# Mutational series of a minibinder against a DUF3572 protein

The target was a DUF3572 domain-containing protein from Hyphomicrobiales.

Target sequence: MKSGNRGVGRSAGAGHSEPPPSETALRALAFLTRDDERLARFFALTGVDPGDVRLLLGDHGFHLAVLDHLASDEALLLAFATAESLPPEAVGRARRALGGGED

Starting binder sequence: MSEEEREEMERRMRFLLQRIELLIGTLGTVLNLRMREQPGLPKEEIEEARERYERLKRIKKEFKEAVKRGDYERAERLVKEALA

Predicted starting complex, target first:
């Protein structure tokens, strides 16, 4: 029995496998950046200084902060998942992989 | 243009530049992660992402030149292109 995977005799999502957790967070940040209101709201709610973000792009704590933001807003989460062709649950899995809590 | 209007335009141009720079940095970081952690990805997928990255860098250069010349209409159009 392969751990973490589903499907007997099939590698679930081999051509559709979800990205690594840090990439999921970065794609979420790019998604937020394409919309003025979404990006502004992210900075306002998280307290992240826009001038610091370039220094944080490789930081797992920052990746987690982005994913936490999505997880707290179901409508935003679903919009991201649709735009990126990912299951909404991919955000929760990425959060757990980076050491985040449920919810 | 009044001094108040000029100051607001400068703030807007700084905000728009920040968004372009954030997109560039984010895509560049994704490319680095893919090359390190997923070397088996199709070459076409990597090349498409690289082309988007390079296009954004060209747009940034053109945006900064437009702002320097005071051509704010062109700067706004370049942002729309970058976000498309």

All structures and binding outcomes described here were computed rather than measured.

## 1. Arginine 19 to proline

Binder Arg19, in helix 1, was mutated to proline. The arginine had formed a salt bridge with target Asp36 and hydrogen bonds to the backbone of target Thr33 and Arg34. The mutation was predicted to impair binding severely, and no reliable binding mode emerged. Proline cannot supply those interactions and probably also distorted the helix.

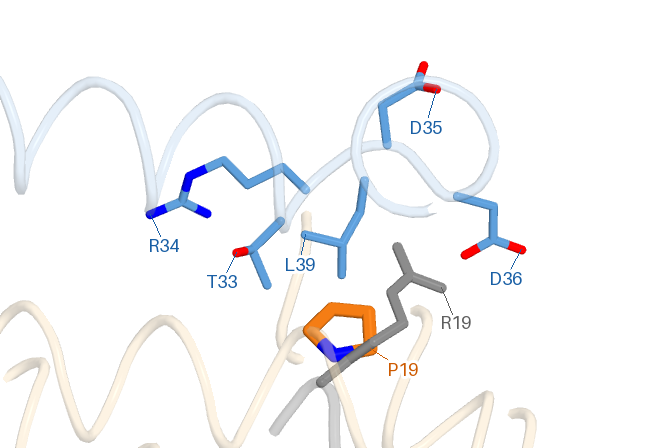
Arginine 19 (gray) to proline (orange) is overlaid on the parent pose near target Thr33, Arg34 and Asp36 (blue). Each close-up shows one of several predicted models, with close polar atoms joined by dashes; the description keeps to bonds found in a majority of the models.

## 2. Leucine 83 to valine

In binder helix 3, Leu83, which only grazed target Thr33 and Arg34, became valine. This candidate was a better predicted binder and became the parent sequence. Val83 packed against target Arg34, binder Arg12 gained a salt bridge with target Asp36, and binder Phe15 reached target Leu39 and Ala40, although binder Leu33 left target Ser22. The benefit may have come from a subtle reseating of helix 1.

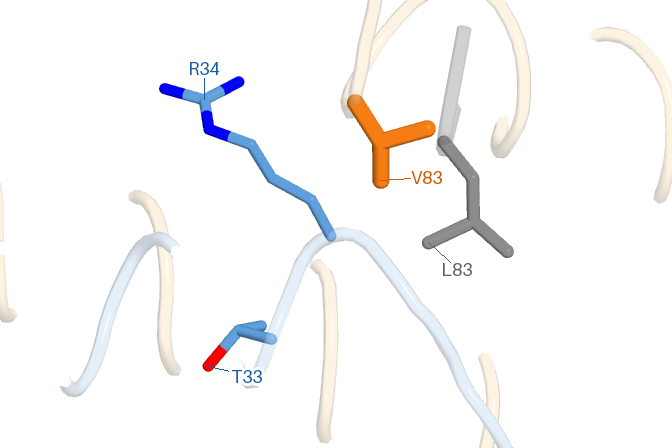
Leucine 83 to valine is shown beside target Thr33 and Arg34.

## 3. Threonine 26 to leucine and valine 83 to aspartate

Binder Thr26, resting on target Leu26 from helix 1, became leucine, while Val83, against target Arg34, became aspartate. The calculation strongly disfavored the pair. No dependable complex was obtained, so crowding at position 26 could not be distinguished from the cost of a charge at position 83.

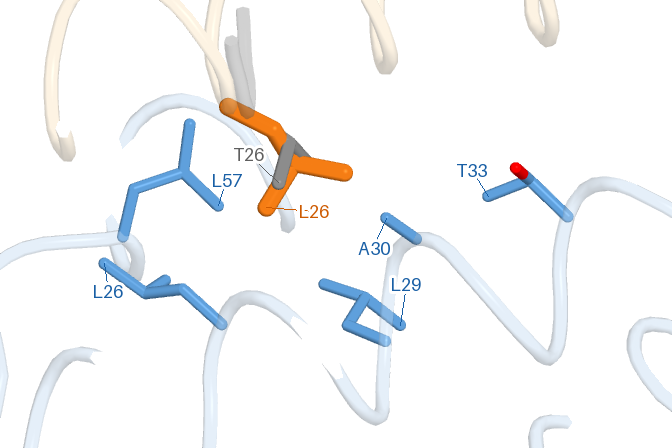
Threonine 26 to leucine is shown near target Leu26, Leu29 and Ala30.

## 4. Threonine 26 to phenylalanine and glutamine 38 to lysine

Phenylalanine replaced binder Thr26, next to target Leu26, and lysine replaced binder Gln38, a loop residue that brushed target Pro20. The result was a much poorer predicted binder. It could not be placed reliably on the target, possibly because an aromatic ring was too large for the threonine's space.

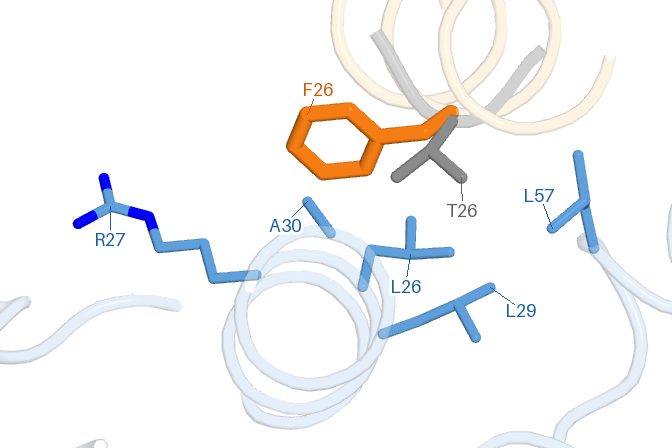
Threonine 26 to phenylalanine is shown near target Leu26, Arg27, Leu29 and Ala30.

## 5. Glycine 25 to leucine

Binder Gly25, in marginal contact with target Leu57 from helix 1, became leucine. Predicted binding was essentially unchanged, and the parent sequence was retained. Leu25 packed against target Arg54 and Leu57, but binder Phe15 lost target Ala40 and Phe43, which may have cancelled any gain.

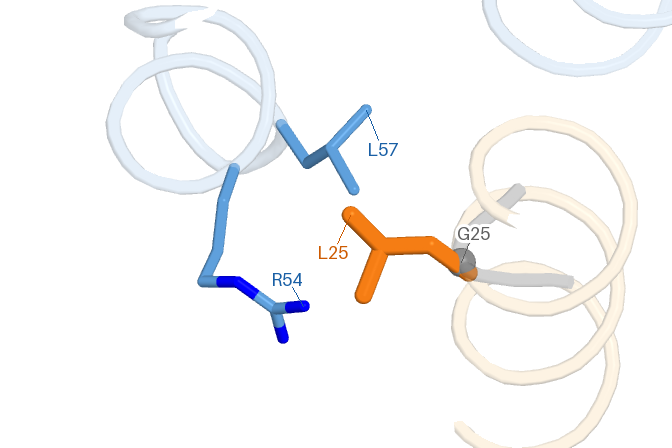
Glycine 25 to leucine is shown with target Arg54 and Leu57.

## 6. Leucine 41 to proline

Proline replaced Leu41, a binder loop residue without persistent target contact. The calculation was indifferent, and the mutation was not kept. Pro41 likewise stayed off the target, and a loop probably accommodated its constrained backbone more easily than a helix would.

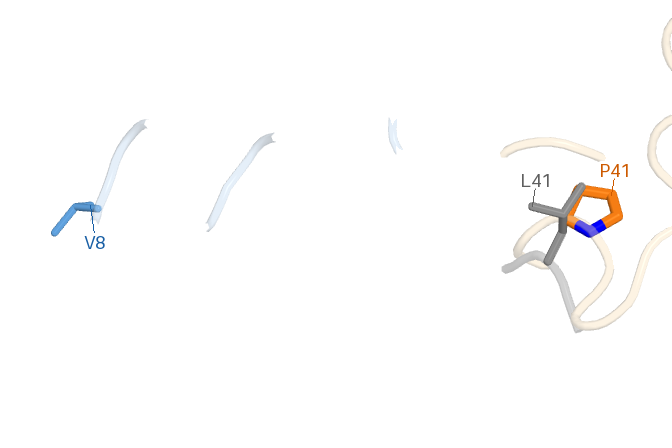
Leucine 41 to proline is shown with target Val8.

## 7. Glutamate 45 to arginine

Binder Glu45, in helix 2 and lacking a stable target partner, became arginine. This charge reversal was predicted to impair binding greatly. Arg45 found no stable partner either. Elsewhere, binder Phe15 lost target Ala40 while binder Glu21 gained a salt bridge with target Arg54, but the contacts did not explain so large an effect.

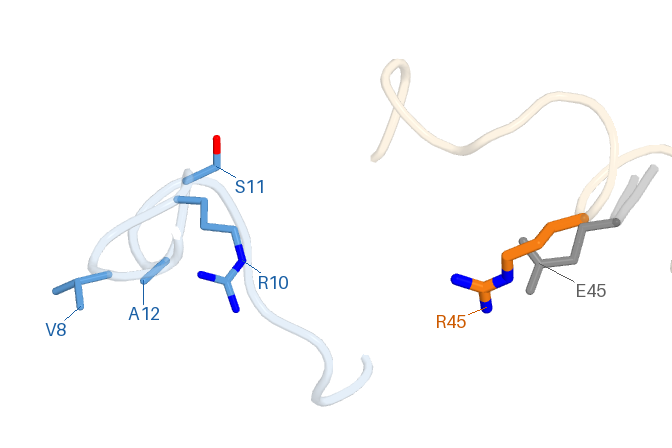
Glutamate 45 to arginine is shown near target Val8, Arg10, Ser11 and Ala12.

## 8. Glutamine 18 to histidine

In binder helix 1, Gln18, which lightly touched target Pro50, became histidine. The candidate was neither favored nor disfavored and was set aside. His18 packed against Pro50, perhaps offset by losses such as the contact between binder Leu23 and target Ala30.

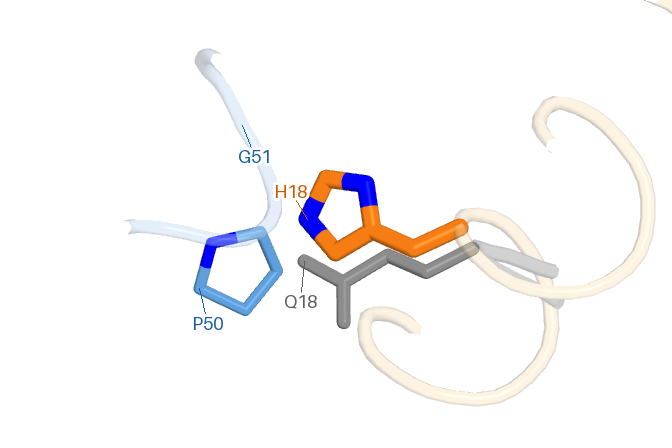
Glutamine 18 to histidine is shown beside target Pro50 and Gly51.

## 9. Glutamine 38 to lysine

Binder Gln38, at the edge of target Pro20, was mutated to lysine alone. Predicted binding held level, leaving the parent sequence in place. Lys38 made no lasting target contact. Its neutrality pointed to Phe26 as the likely liability in candidate 4.

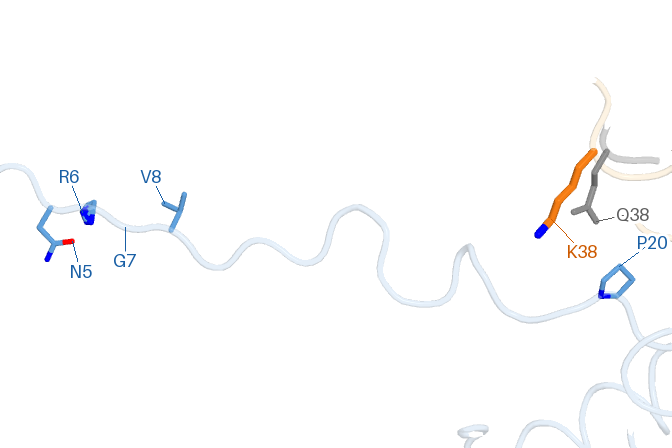
Glutamine 38 to lysine is shown near target Arg6, Val8 and Pro20.

## 10. Glutamine 18 to leucine and valine 83 to methionine

Binder Gln18, which skimmed target Pro50, became leucine, and Val83, against target Arg34, became methionine. Together they were predicted to improve binding, and both entered the parent sequence. Leu18 packed against target Phe43 and Pro50, while Met83 kept the Arg34 contact. Binder Arg19 and Glu21 gained salt bridges with target Asp36 and Arg54, respectively. Better coverage of a nonpolar patch was a plausible cause, although neither mutation was tested alone.

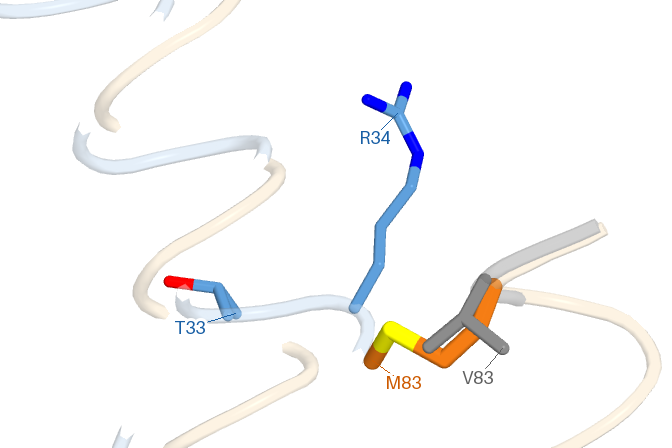
Valine 83 to methionine is shown beside target Thr33 and Arg34.

## 11. Leucine 22 to serine

Serine replaced binder Leu22, which sat in helix 1 among target Leu29, Leu39 and Val53. The candidate was a far poorer predicted binder. Ser22 only grazed target Thr33 and Val53, and the binder shifted. A small polar side chain probably left this hydrophobic site unfilled.

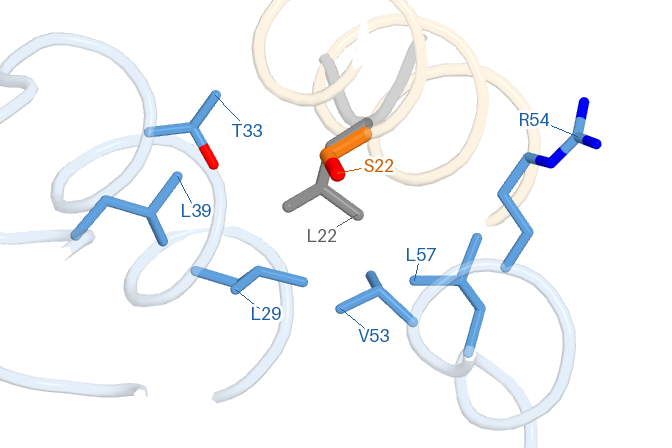
Leucine 22 to serine is shown among target Leu29, Thr33, Leu39 and Val53.

## 12. Glycine 28 to glutamate

Binder Gly28, a helix 1 residue with no consistent target contact, became glutamate. The mutation made little predicted difference and was not carried forward. Glu28 also stayed clear of the target, presumably leaving room for its size and charge.

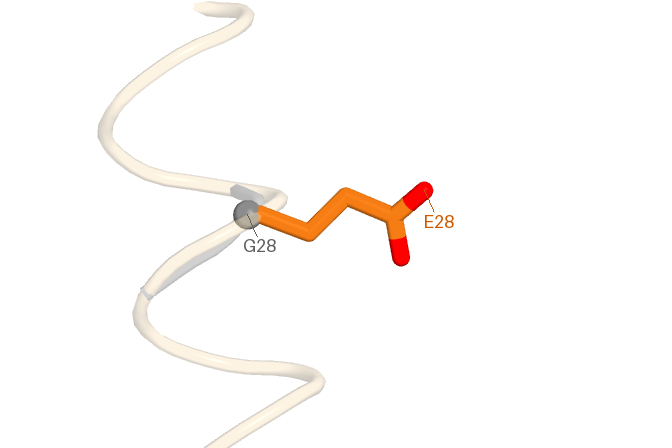
Glycine 28 to glutamate is shown with no target residue close enough to draw.

## 13. Phenylalanine 15 to leucine and glutamate 21 to glutamine

In binder helix 1, Phe15 became leucine and Glu21 became glutamine. The ring had covered target Asp36, Leu39, Ala40 and Phe43, and the glutamate had paired with target Arg54. The calculation disfavored this candidate. Leu15 held no steady contact, Gln21 touched Arg54 without a salt bridge, and binder Leu18 lost target Phe43 and Pro50. Reduced nonpolar coverage, the missing charge, or both could have been responsible.

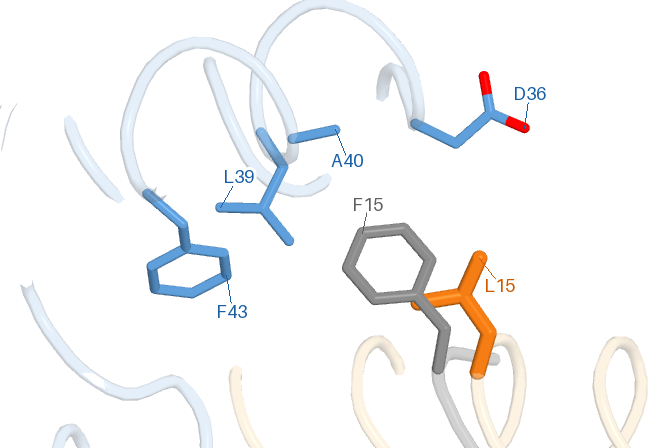
Phenylalanine 15 to leucine is shown with target Asp36, Leu39, Ala40 and Phe43.

## 14. Arginine 19 to glutamine

Glutamine replaced binder Arg19, which had engaged target Asp36, Leu39 and the backbone of Thr33 and Arg34. Binding was predicted to be severely impaired. The binder adopted a different pose, with Gln19 against target Leu57. The shorter, neutral side chain apparently could not anchor the original arrangement.

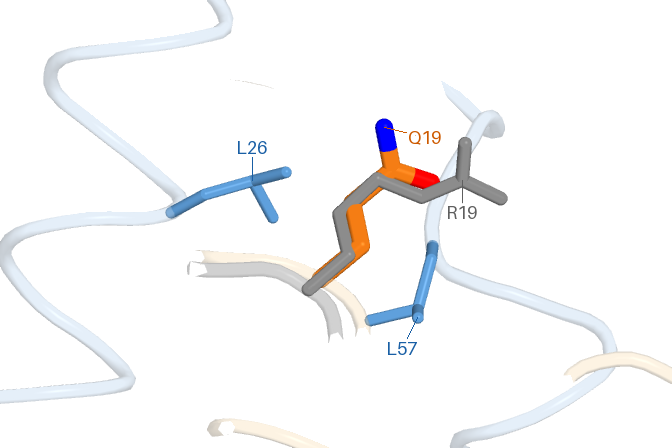
Arginine 19 to glutamine is shown near target Leu26 and Leu57, with the parent binder overlaid on the new pose.

## 15. Leucine 22 to phenylalanine

Binder Leu22, in contact with target Leu29, Leu39 and Val53, became phenylalanine. This mutation was heavily disfavored by the calculation. The ring reached target Thr33, Phe43 and Pro50 but left Leu29, and binder Phe15 and Leu18 both lost target Phe43. The extra bulk probably disrupted its neighbors' packing, suggesting that fit mattered as well as hydrophobicity.

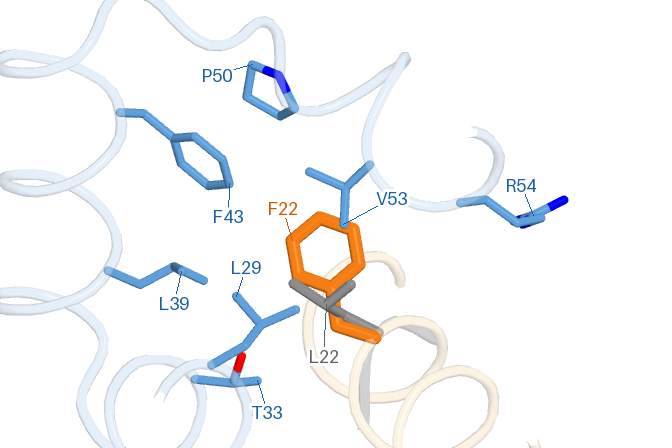
Leucine 22 to phenylalanine is shown among target Leu29, Leu39, Phe43 and Val53.

## 16. Arginine 19 to lysine and leucine 22 to methionine

Lysine replaced binder Arg19, the partner of target Asp36 and the nearby backbone, and methionine replaced Leu22, amid target Leu29, Leu39 and Val53. The pair gave a poorer predicted binder. Lys19 kept the salt bridge but lost the backbone hydrogen bonds. Met22 added target Phe43, which binder Phe15 and Leu18 again lost. Either change may have contributed.

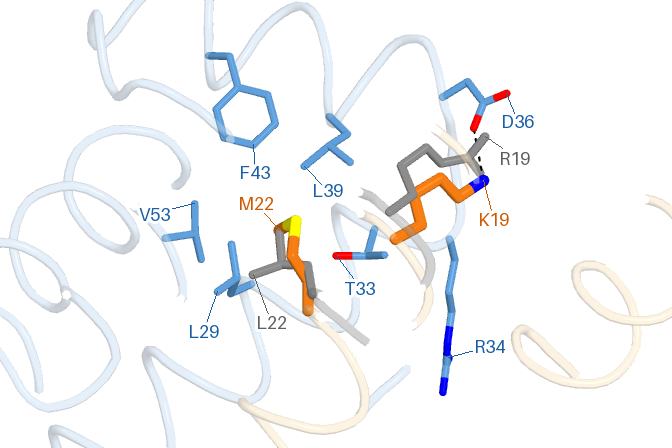
Arginine 19 to lysine and leucine 22 to methionine are shown near target Thr33, Asp36, Leu39 and Phe43.

## 17. Valine 30 to lysine

Binder Val30, lying against target Glu23 and Leu26 from helix 1, became lysine. The mutation was predicted to impair binding. Lys30 touched the same residues and formed no salt bridge with Glu23. The contacts offered no clear explanation, although a charged side chain may have suited target Leu26 less well.

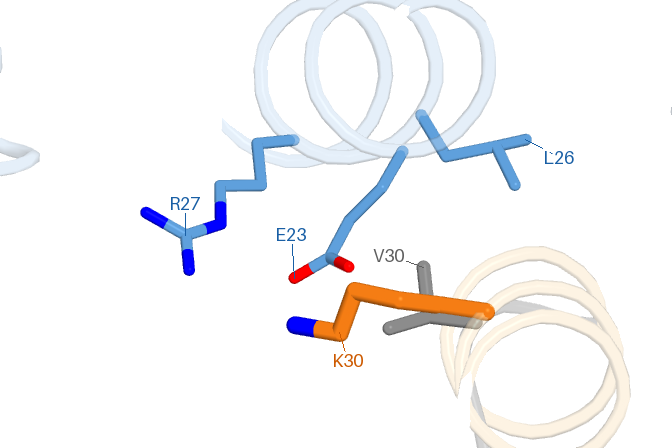
Valine 30 to lysine is shown beside target Glu23, Leu26 and Arg27.

## 18. Tyrosine 53 to isoleucine

Isoleucine replaced binder Tyr53, a helix 2 residue without sustained target contact. The calculation favored this candidate, which became the parent sequence. Ile53 also lay outside the interface, but binder Leu22 gained target Thr33, and binder Arg34 no longer sat close to the like-charged target Arg27. The effect was probably indirect, perhaps through packing between the binder's helices.

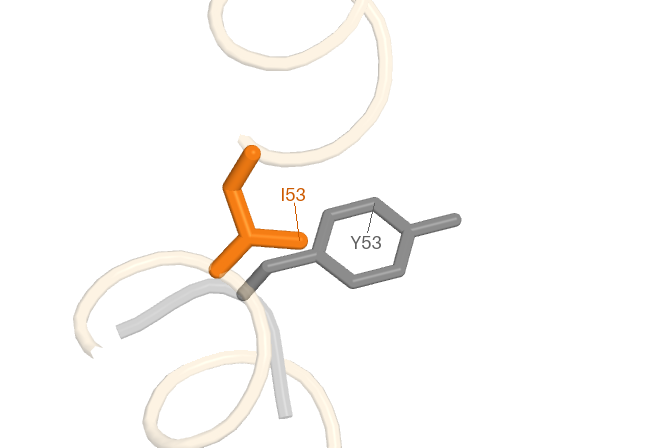
Tyrosine 53 to isoleucine is shown with no target residue in range.

## 19. Glutamate 45 to leucine

Binder Glu45, now faintly touching target Ala14, became leucine. Predicted binding was about the same, and the mutation was not adopted. Leu45 had no regular target contact. This tolerance suggested that candidate 7 had suffered from gaining arginine rather than from losing glutamate.

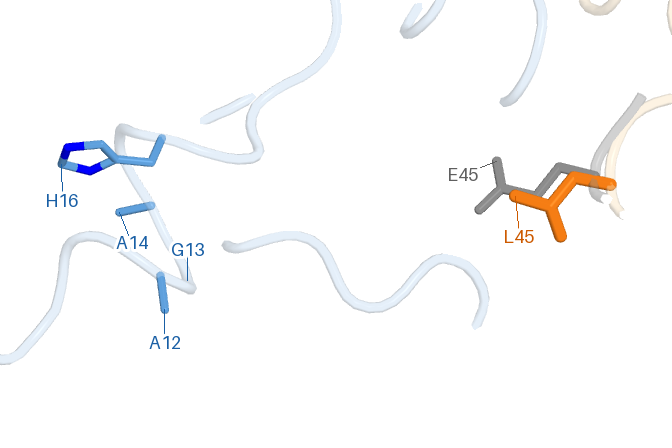
Glutamate 45 to leucine is shown near target Ala12, Ala14 and His16.

## Best design and target preferences

Candidate 18 ranked highest and was a far better predicted binder than the start, with a confidently modelled interface. It carried glutamine 18 to leucine, tyrosine 53 to isoleucine and leucine 83 to methionine.

Final binder sequence: MSEEEREEMERRMRFLLLRIELLIGTLGTVLNLRMREQPGLPKEEIEEARERIERLKRIKKEFKEAVKRGDYERAERLVKEAMA

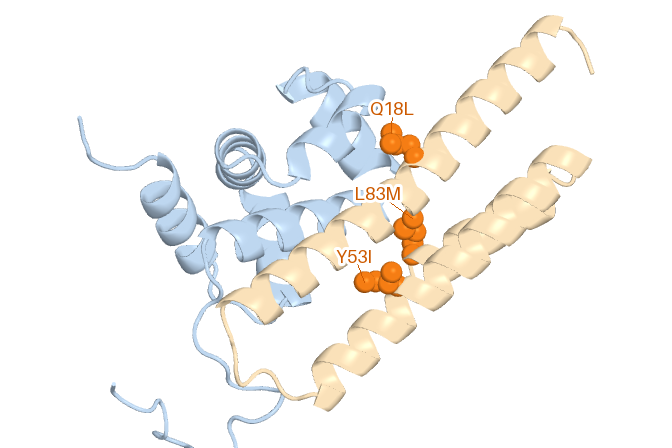
The final complex is shown with the target in pale blue, the binder in pale orange and side chains differing from the start as orange spheres.

The predictions favored an interface carried mainly by binder helix 1. Its polar anchor was Arg19, which engaged both target Asp36 and the adjacent backbone, with further salt bridges from binder Arg12, Glu21 and Arg34 to target Asp36, Arg54 and Glu23, respectively. Binder position 22 preferred a medium-sized hydrophobic side chain, leucine, against target Leu29, Leu39 and Val53. Beside it, the binder's aromatic Phe15 and aliphatic Leu18 shared target Phe43, while its compact Thr26 and Val30 covered target Leu26. Beyond helix 1, the best design placed Met83 against target Arg34 and isoleucine at binder position 53.

The calculations argued against replacing binder Arg19, placing a small polar or aromatic residue at position 22, and introducing lysine at 30 or arginine at 45. Bulk at position 26 also appeared unfavorable, although it was tested only alongside other mutations. Added contacts brought no predicted benefit when they came at the expense of the packing around binder Phe15.